# Mutational analysis of a minibinder against N-formylglutamate amidohydrolase

The target was N-formylglutamate amidohydrolase, an enzyme of bacterial histidine degradation. The site comprised a mostly helical surface, with a nonpolar center and a polar rim, and the nearby N-terminal segment.

Target sequence: MTVRSRFFTEAEGKAVGVENAAAKGDVLLVCEHASATIPQKYGTLGLSADVLSSHAAWDPGALAVARLLSEKFHATLVYQRFSRLVYDCNRPPESPSAMPVKSEIYDIPGNFDLDEAERFARTSALYVPFHDRVSEIIAERQAAGRKVVVVTIHSFTPVYHGRFREVEIGILHDNDSRLADAMLAGAEGASLTVRRNDPYGPEDGVTHTLRLHALPDGLLNVMIEIRNDLIANEGEQAAIAGFLHELMGKALSSIEE

Starting binder, 63 residues: MSKEEELAELYAELWREYSEELKENEKKSSSGEGIPSEEVWRRFKKRAIEEFPEVKELFEEDD

Here is the predicted structure of the unmutated complex.
Amino acid sequence: MTVRSRFFTEAEGKAVGVENAAAKGDVLLVCEHASATIPQKYGTLGLSADVLSSHAAWDPGALAVARLLSEKFHATLVYQRFSRLVYDCNRPPESPSAMPVKSEIYDIPGNFDLDEAERFARTSALYVPFHDRVSEIIAERQAAGRKVVVVTIHSFTPVYHGRFREVEIGILHDNDSRLADAMLAGAEGASLTVRRNDPYGPEDGVTHTLRLHALPDGLLNVMIEIRNDLIANEGEQAAIAGFLHELMGKALSSIEE
Amino acid sequence: MSKEEELAELYAELWREYSEELKENEKKSSSGEGIPSEEVWRRFKKRAIEEFPEVKELFEEDD
């Protein structure tokens, strides 16, 4: 890959998307795997069109649900505009999974043997501006005496390594389970299968954003995983957003009391 | 050496410096003396821009 001082073309714009920046709600929504878009300079990364449009490249439906929750919670939403295949913003730069050579069963030839200059360029252009924006929003709110609740929105494929995953909504957390505990308690008897740290948990390295932005200052936080066959269209996205809005809203109220 | 080759060498050097700082911070974290990896990056980014202003565009912080 040829290194340039400017990473993105003019048409590609910035790595970071921000919506409802002036929102007054306590929730800050983060969507690290919001887009399957690959910067033009990388072509296909050696992948087929089917893989480039699949869950390997992004979290289908997650951004759509996050946008609905942004409206419902009056919450700022921060999202990554480029594919996790180039840089997975939910992984620290030292992780081999940040610029992965393999996703599930798919080798990613465009990521084989990345040199140090390319690793620096991707980290600097995708990871840093994304997390700097999240940090800036949190710092501004704390300086203003406002509460911050960090919520990340993800989706996952029903079948992974050939196994069907029964969980429909994963309530994922790292060391601080306060919001997850309240949400799980509120989910008893729900028609959806809601489970703690399923299909993934902190041992899978998937809670980086929470560890980076919420744990140091003790901010309420949670990572939401939605099975992506449940959010394939607008009607389904609206139903899941409504479910999560009610579940999380009740949980947050119960913690305040 | 072309400008592109010079820039690539600079980026590779900066990546190695950053990687070394991360390794040192990781050793300190096992004893409770480390800092969050984001802070390691922030401090490194600030120094890199101060020493090599030409890398500022790569970070692209302007609207």
């Amino acid at each position: 890959m040829t290194v340039r001082s400017r990473f993105f073309t003019e048409a590609e714009g910035k790595a970071v998307g921000v919506e409802n920046a002036a929102a007054k709600g306590d929730v800050l929504l983060v969507c690290e795997h919001a887009s399957a878009t690959i910067p033009q300079k990388y072509g296909t990364l050696g992948l087929s069109a089917d893989v480039l449009s699949s869950h390997a490249a992004w979290d289908p439906g997650a951004l759509a649900v996050a946008r609905l929750l942004s409206e419902k919670f009056h919450a700022t939403l921060v999202y990554q505009r480029f594919s996790r295949l180039v840089y997975d913003c939910n992984r620290p730069p030292e992780s081999p999974s940040a610029m992965p050579v393999k996703s599930e069963i798919y080798d990613i030839p465009g990521n084989f043997d990345l040199d140090e200059a390319e690793r620096f360029a991707r980290t600097s252009a995708l990871y840093v501006p994304f997390h700097d924006r999240v940090s800036e929003i949190i710092a501004e709110r704390q300086a203003a005496g406002r509460k911050v609740v960090v919520v990340t929105i993800h989706s996952f494929t029903p079948v992974y390594h050939g196994r069907f995953r029964e969980v429909e909504i994963g309530i994922l957390h790292d060391n601080d389970s306060r919001l997850a505990d309240a949400m799980l308690a509120g989910a008893e008897g729900a028609s959806l299968t809601v489970r703690r740290n399923d299909p993934y948990g902190p041992e899978d390295g998937v809670t980086h954003t929470l560890r980076l932005h919420a744990l140091p200052d003790g901010l309420l936080n949670v990572m939401i995983e939605i099975r992506n066959d449940l959010i394939a269209n607008e009607g389904e996205q609206a139903a899941i957003a409504g479910f999560l809005h009610e579940l999380m809203g009740k949980a947050l109220s119960s913690i305040e009391e | 050496m072309s400008k592109e080759e010079e820039l690539a060498e600079l980026y590779a050097e900066l990546w190695r410096e950053y990687s070394e700082e991360l390794k040192e911070n990781e050793k300190k974290s096992s004893s409770g003396e480390g800092i969050p990896s984001e802070e390691v990056w922030r401090r490194f980014k600030k120094r890199a821009i101060e020493e090599f202003p030409e890398v500022k565009e790569l970070f692209e912080e302007d609207d």

All structures and outcomes below were predicted by a structural model and, although plausible, have not been verified experimentally.

In the starting complex, binder Tyr11, Leu14 and Trp15 (helix 1), Trp41 and Phe44 (helix 2), and Leu58 and Phe59 (helix 3) surrounded target Phe120. Each round mutated the running best binder and was compared with it.

## Round 1: E38Q

E38Q, in helix 2, was favored by the calculation and became the running best. Binder Glu38 had hydrogen-bonded to target Ser135 but lay near the negative charge of target Asp132. Glutamine hydrogen-bonded to that aspartate and to the backbone of target His131. The neutral amide probably relieved repulsion while preserving side-chain length.

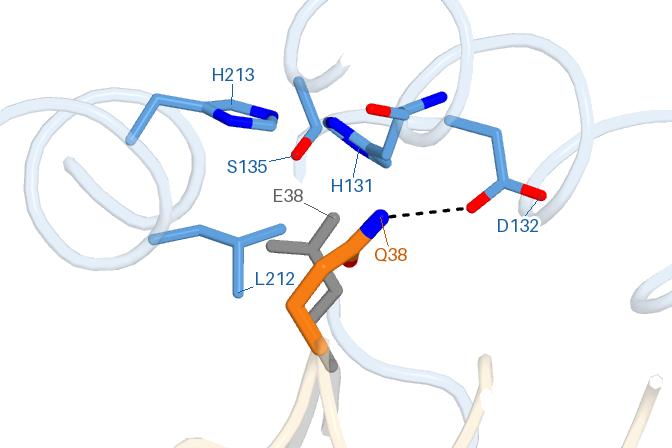
E38Q, with the old side chain gray, the new one orange, and target His131, Asp132 and Ser135 blue. These views use one predicted model apiece and draw its polar contacts as dashes; only those that persist from model to model count as bonds in the text.

## Round 2: Y11F+D63N

Y11F+D63N ranked worse and was discarded. Binder Tyr11 had packed against target Val3, Ala117, Phe120 and Ala121 and hydrogen-bonded to the Arg4 backbone. In a different pose, phenylalanine met target Phe120, Thr123 and Val128. The binder's terminal residue 63 made no stable contact in either form, so the missing hydroxyl was the likelier cause, though it was not tested alone.

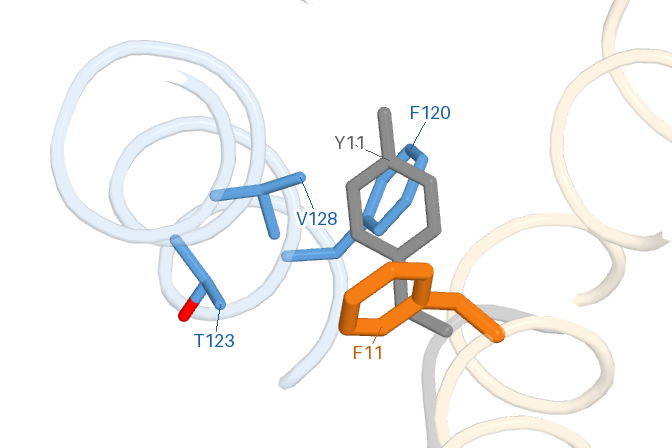
Y11F near target Phe120, Thr123 and Val128, with the old binder superposed on the new pose.

## Round 3: K3E+A8K+S37E+L58I

K3E+A8K+S37E+L58I was predicted to bind better, and all four mutations were carried forward. Where binder Ser37 had only grazed target Leu212, Glu37 packed against it and hydrogen-bonded to target Tyr127. Binder Lys8 settled against target Ala117, while binder Glu3 brushed the target's N-terminus.

The pose shifted, and binder position 58 lost its backbone hydrogen bond to target Ser5 and its packing around Phe120. The longer side chains at positions 8 and 37 may have compensated.

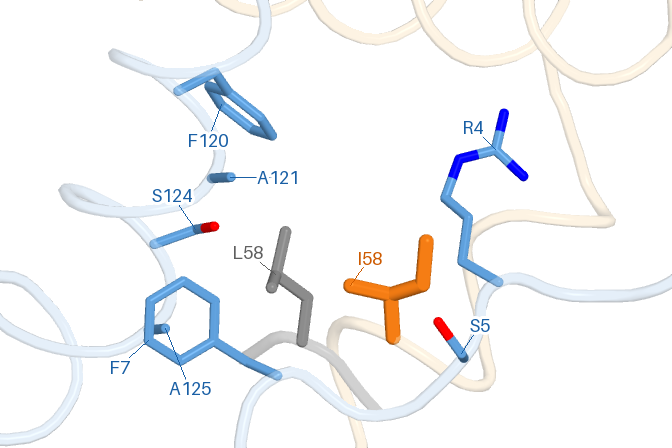
L58I near target Ser5, Phe7, Phe120, Ala121 and Ser124.

## Round 4: K8A+Y11M+I58Y

The calculation strongly disfavored K8A+Y11M+I58Y, which was dropped. Binder Ala8 retained little of the lysine's contact with target Ala117, binder Met11 failed to reach target Ala121, and binder Tyr58 only skimmed target Met1. Thinner packing along helix 1 may have contributed, although the three effects could not be separated.

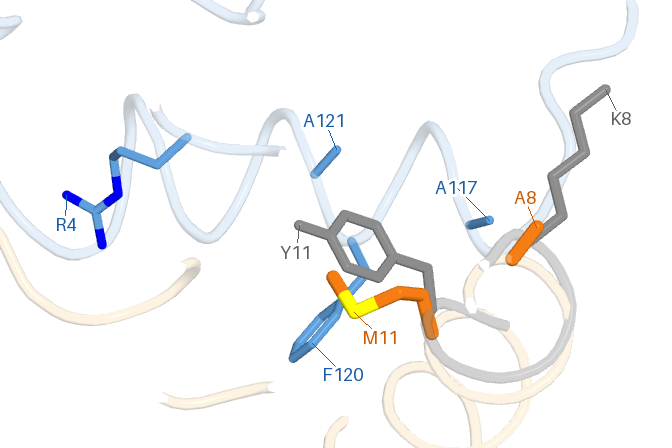
Y11M and K8A near target Arg4, Ala117, Phe120 and Ala121.

## Round 5: Y11L+D63G

Y11L+D63G ranked about the same, leaving the running best unchanged. Binder Leu11 kept the tyrosine's contacts with target Ala117 and Phe120 but not Ala121, and binder Ala12 gained packing against target Glu116. The terminal glycine made no lasting contact. An aromatic ring at position 11 therefore seemed dispensable in this background.

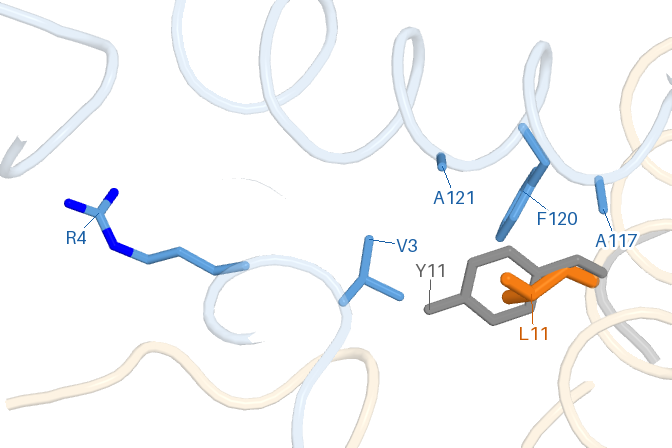
Y11L near target Val3, Ala117, Phe120 and Ala121.

## Round 6: L22A+Q38K

L22A+Q38K was predicted to bind worse and was not kept. Shortening binder Leu22 removed its packing against target Pro93. Binder Lys38 hydrogen-bonded to target Ser135, which glutamine had rested against, but the pose shifted. Binder Glu37 lost target Tyr127 and approached the like-charged target Glu94, while binder Trp41 left target Phe120. These losses apparently outweighed a new salt bridge between binder Lys45 and target Asp132.

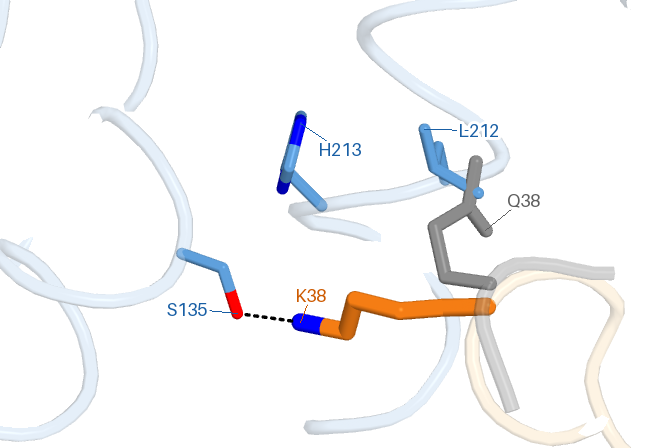
Q38K near target Ser135, Leu212 and His213, with the old binder superposed on the new pose.

## Round 7: W15F

The single mutation W15F ranked far worse and was rejected. Binder Trp15 had spanned target Pro93, Glu116, Arg119 and Phe120, whereas phenylalanine reached only the last three. Binder Tyr11 and Trp41 also lost target Ala121 and Ser124, respectively. The larger indole probably bridged the target's loop and helix in a way that a single ring could not.

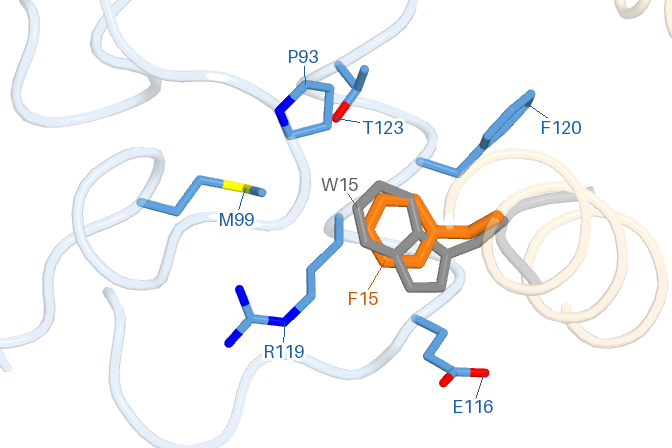
W15F near target Pro93, Glu116, Arg119 and Phe120.

## Round 8: A12Y+W15N

A12Y+W15N was strongly disfavored and set aside. The variant could not be placed reliably, so its contacts were unknown. A small polar asparagine would be expected to forfeit the broad packing of binder Trp15. Tyrosine might also have crowded target Glu116 and Ala117, which binder Ala12 had lightly touched.

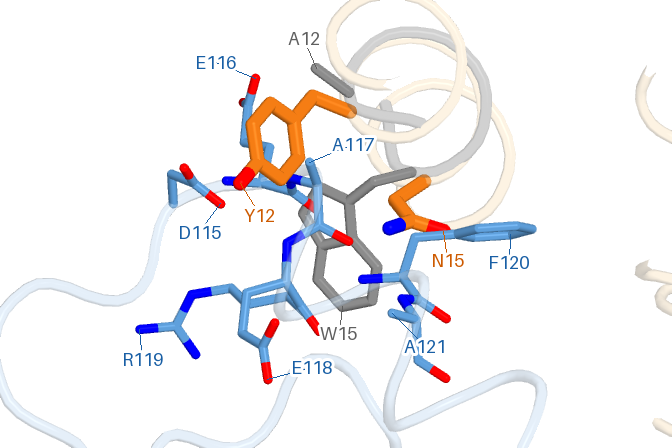
W15N and A12Y, superposed on the earlier pose, near target Glu116, Ala117, Arg119 and Phe120.

## Round 9: E3R+L14G+E26P

With E3R+L14G+E26P, predicted binding was far worse, and the running best stood. No dependable pose emerged. Binder Glu3 had been peripheral, but binder Leu14 had covered target Phe120. Glycine and proline both tend to destabilize helices, so damage to helix 1 plausibly outweighed any benefit of removing binder Glu26 from beside target Glu94.

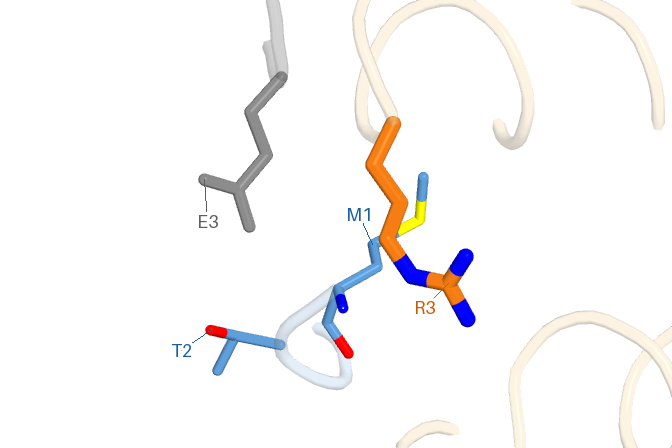
E3R, superposed on the earlier pose, near target Met1 and Thr2.

## Round 10: E6K+F59L

E6K+F59L ranked better and became the running best. Binder Lys6 gave up the glutamate's contact with target Met1, and binder Leu59 packed against target Phe120 as phenylalanine had. The contacts did not explain the gain.

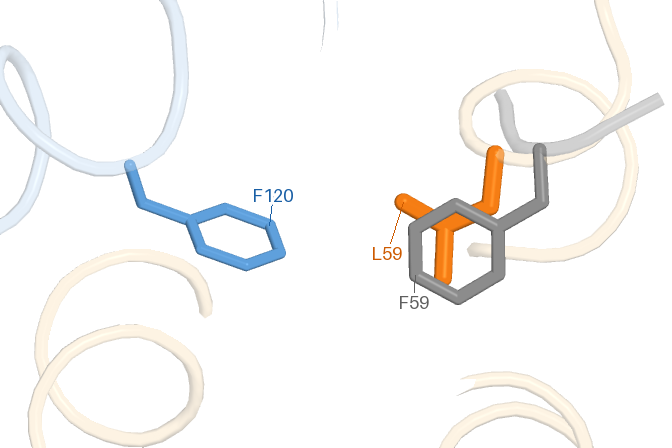
F59L beside target Phe120.

## Round 11: Y11D+Q38N+D62R

Y11D+Q38N+D62R was predicted to bind far worse and was discarded. Its placement was uncertain. Aspartate at binder position 11 would have put a charge against nonpolar target Ala117, Phe120 and Ala121, a likely penalty. Shortening binder Gln38 beside target Ser135, or reversing a charge in the binder's tail, may have added to it.

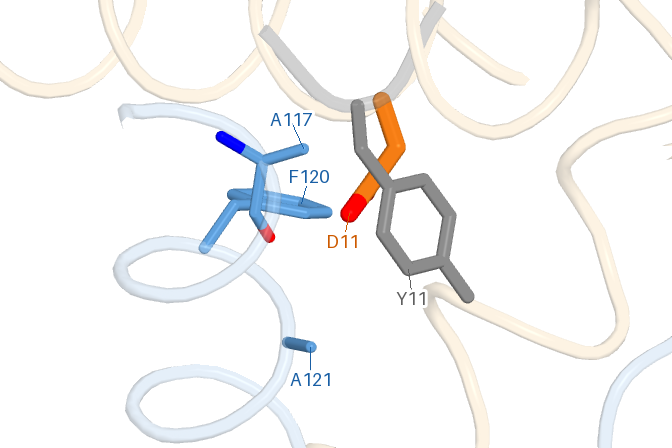
Y11D, superposed on the earlier pose, near target Ala117, Phe120 and Ala121.

## Round 12: Q38E+L59F

Q38E+L59F, which restored two starting residues, ranked far worse and was dropped. Binder Glu38 hydrogen-bonded to target Ser135 instead of packing against it, binder Phe59 still met target Phe120, and binder Glu61 lost target Arg6. Renewed repulsion from target Asp132 was conceivable, but the contacts did not show it or account for so large a decline.

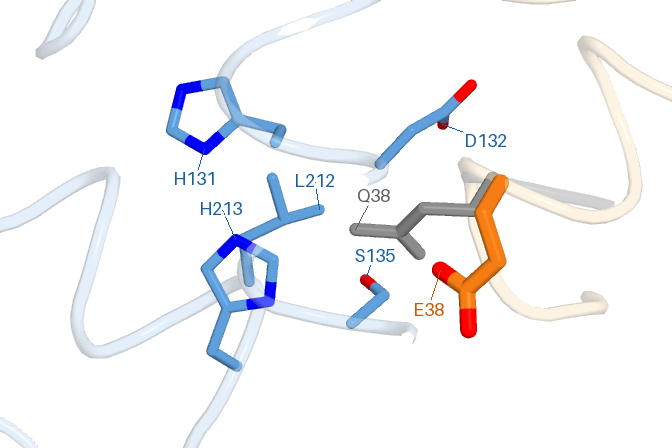
Q38E near target His131, Asp132, Ser135 and Leu212.

## Round 13: K8I+D62Y

The calculation heavily disfavored K8I+D62Y, and neither mutation was retained. No reliable complex was obtained. In the running best, binder Lys8 formed a salt bridge with target Asp115 and packed against target Ala117; isoleucine could not supply that charge pairing. Binder Asp62 had made only glancing contacts, leaving the tyrosine's role unclear.

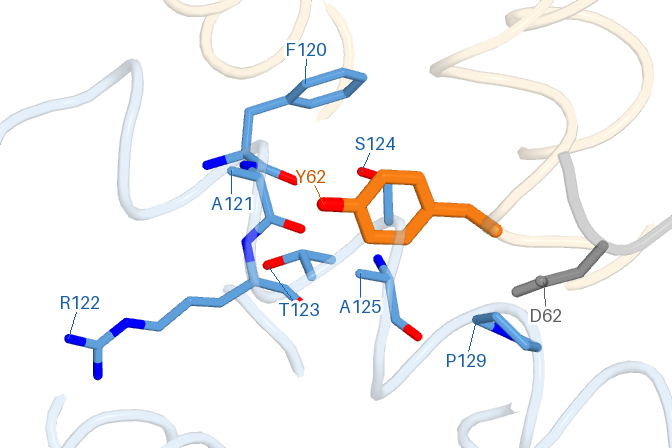
D62Y, superposed on the earlier pose, near target Phe120 through Ala125 and Pro129.

## Round 14: E21M+S31R+V55A

E21M+S31R+V55A was favored and carried forward. None of these binder positions contacted the target consistently, before or after. The pose nevertheless shifted: binder Leu7 replaced Glu61 against target Arg6, and binder Ile58 gained packing and a backbone-to-backbone hydrogen bond with target Val3. The benefit was presumably indirect, perhaps arising from how the binder's helices settled together.

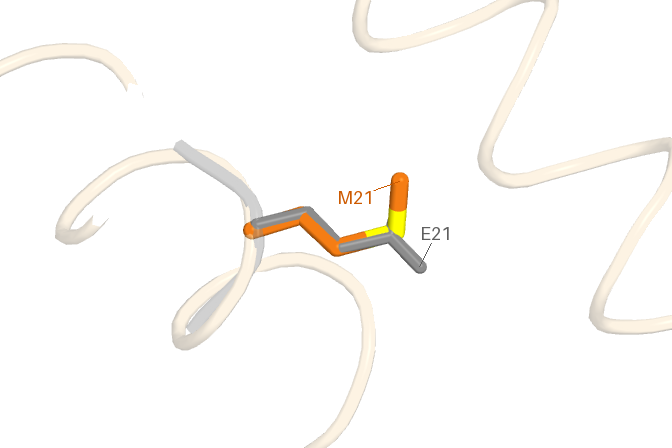
E21M, with no target residue close enough to be drawn.

## Round 15: E26A+E37S

E26A+E37S ranked worse and was not adopted. Alanine at binder position 26 removed a like charge near target Glu94. Binder Ser37 kept target Leu212 but lost the glutamate's hydrogen bond and packing with target Tyr127. That loss probably outweighed both the charge relief and a new hydrogen bond from binder Gln38 to target His213.

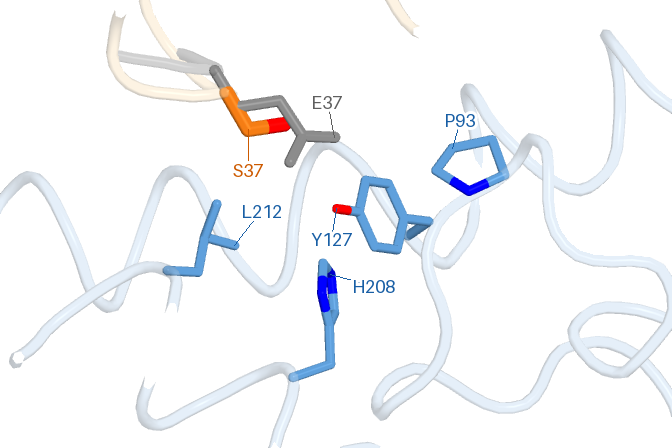
E37S near target Pro93, Tyr127, His208 and Leu212.

## Round 16: L14F

L14F left predicted binding essentially unchanged, so leucine stayed. Both side chains packed against target Phe120, although binder Ile58 lost its packing with target Val3 in the variant. Position 14 appeared to accept either hydrophobic residue, with no net advantage from a ring.

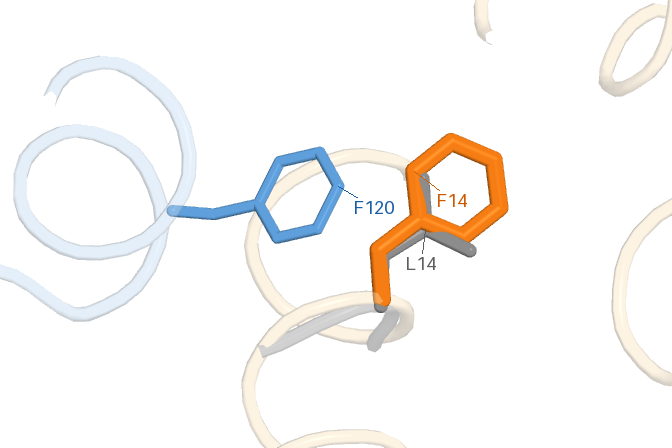
L14F beside target Phe120.

## Round 17: Y11V+F44Y+E57Y+I58K

Y11V+F44Y+E57Y+I58K ranked far worse and was rejected. Its pose could not be assigned with confidence. Binder Tyr11 and Ile58 had both packed against target Val3, where a short valine and a charged lysine might fit poorly. F44Y added a hydroxyl to a ring that had met target Phe120, and E57Y added bulk near the target's N-terminus. No single cause could be isolated.

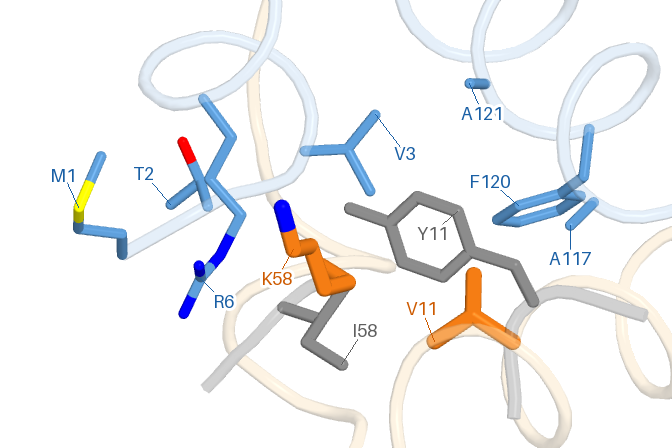
Y11V and I58K, superposed on the earlier pose, near target Val3, Ala117, Phe120 and Ala121.

## Final design and preferences of the target

The best design came from round 14 and carried K3E+E6K+A8K+E21M+S31R+S37E+E38Q+V55A+L58I+F59L. It ranked far better than the start, and its interface was predicted with confidence.

Final sequence: MSEEEKLKELYAELWREYSEMLKENEKKSSRGEGIPEQEVWRRFKKRAIEEFPEAKEILEEDD

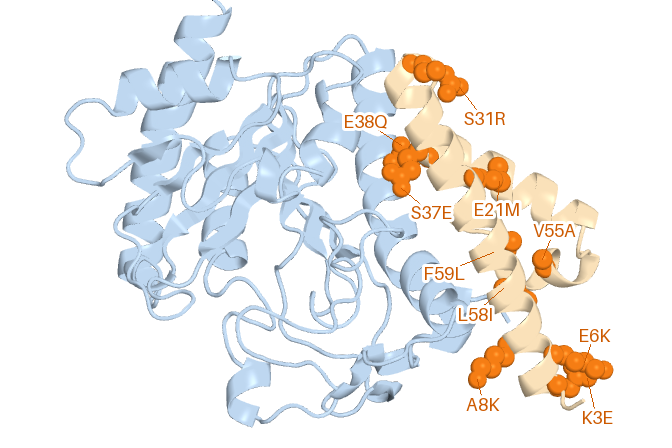
The final complex, with the target pale blue, the binder pale orange and side chains that differ from the start as orange spheres.

The predictions favored a hydrophobic enclosure of target Phe120, formed by binder Tyr11, Leu14, Trp15, Trp41, Phe44 and Leu59. The evidence was clearest for Trp15, whose large ring system also reached target Pro93. Binder position 11 accepted tyrosine or leucine, and position 14 leucine or phenylalanine; Trp41 was never varied.

At the rim, the calculation preferred neutral glutamine at binder position 38. Evidence from combined mutations also supported binder Glu37 reaching target Tyr127 and binder Lys8 pairing with target Asp115. Nonpolar binder Leu22 and Ile58 extended the interface to target Pro93 and Val3, respectively.

The predictions argued most directly against shrinking binder Trp15 or placing glutamate at position 38. Lysine at 38, helix-breaking residues in helix 1, and aspartate, valine, methionine or phenylalanine at 11 also appeared in disfavored designs, although always alongside other mutations.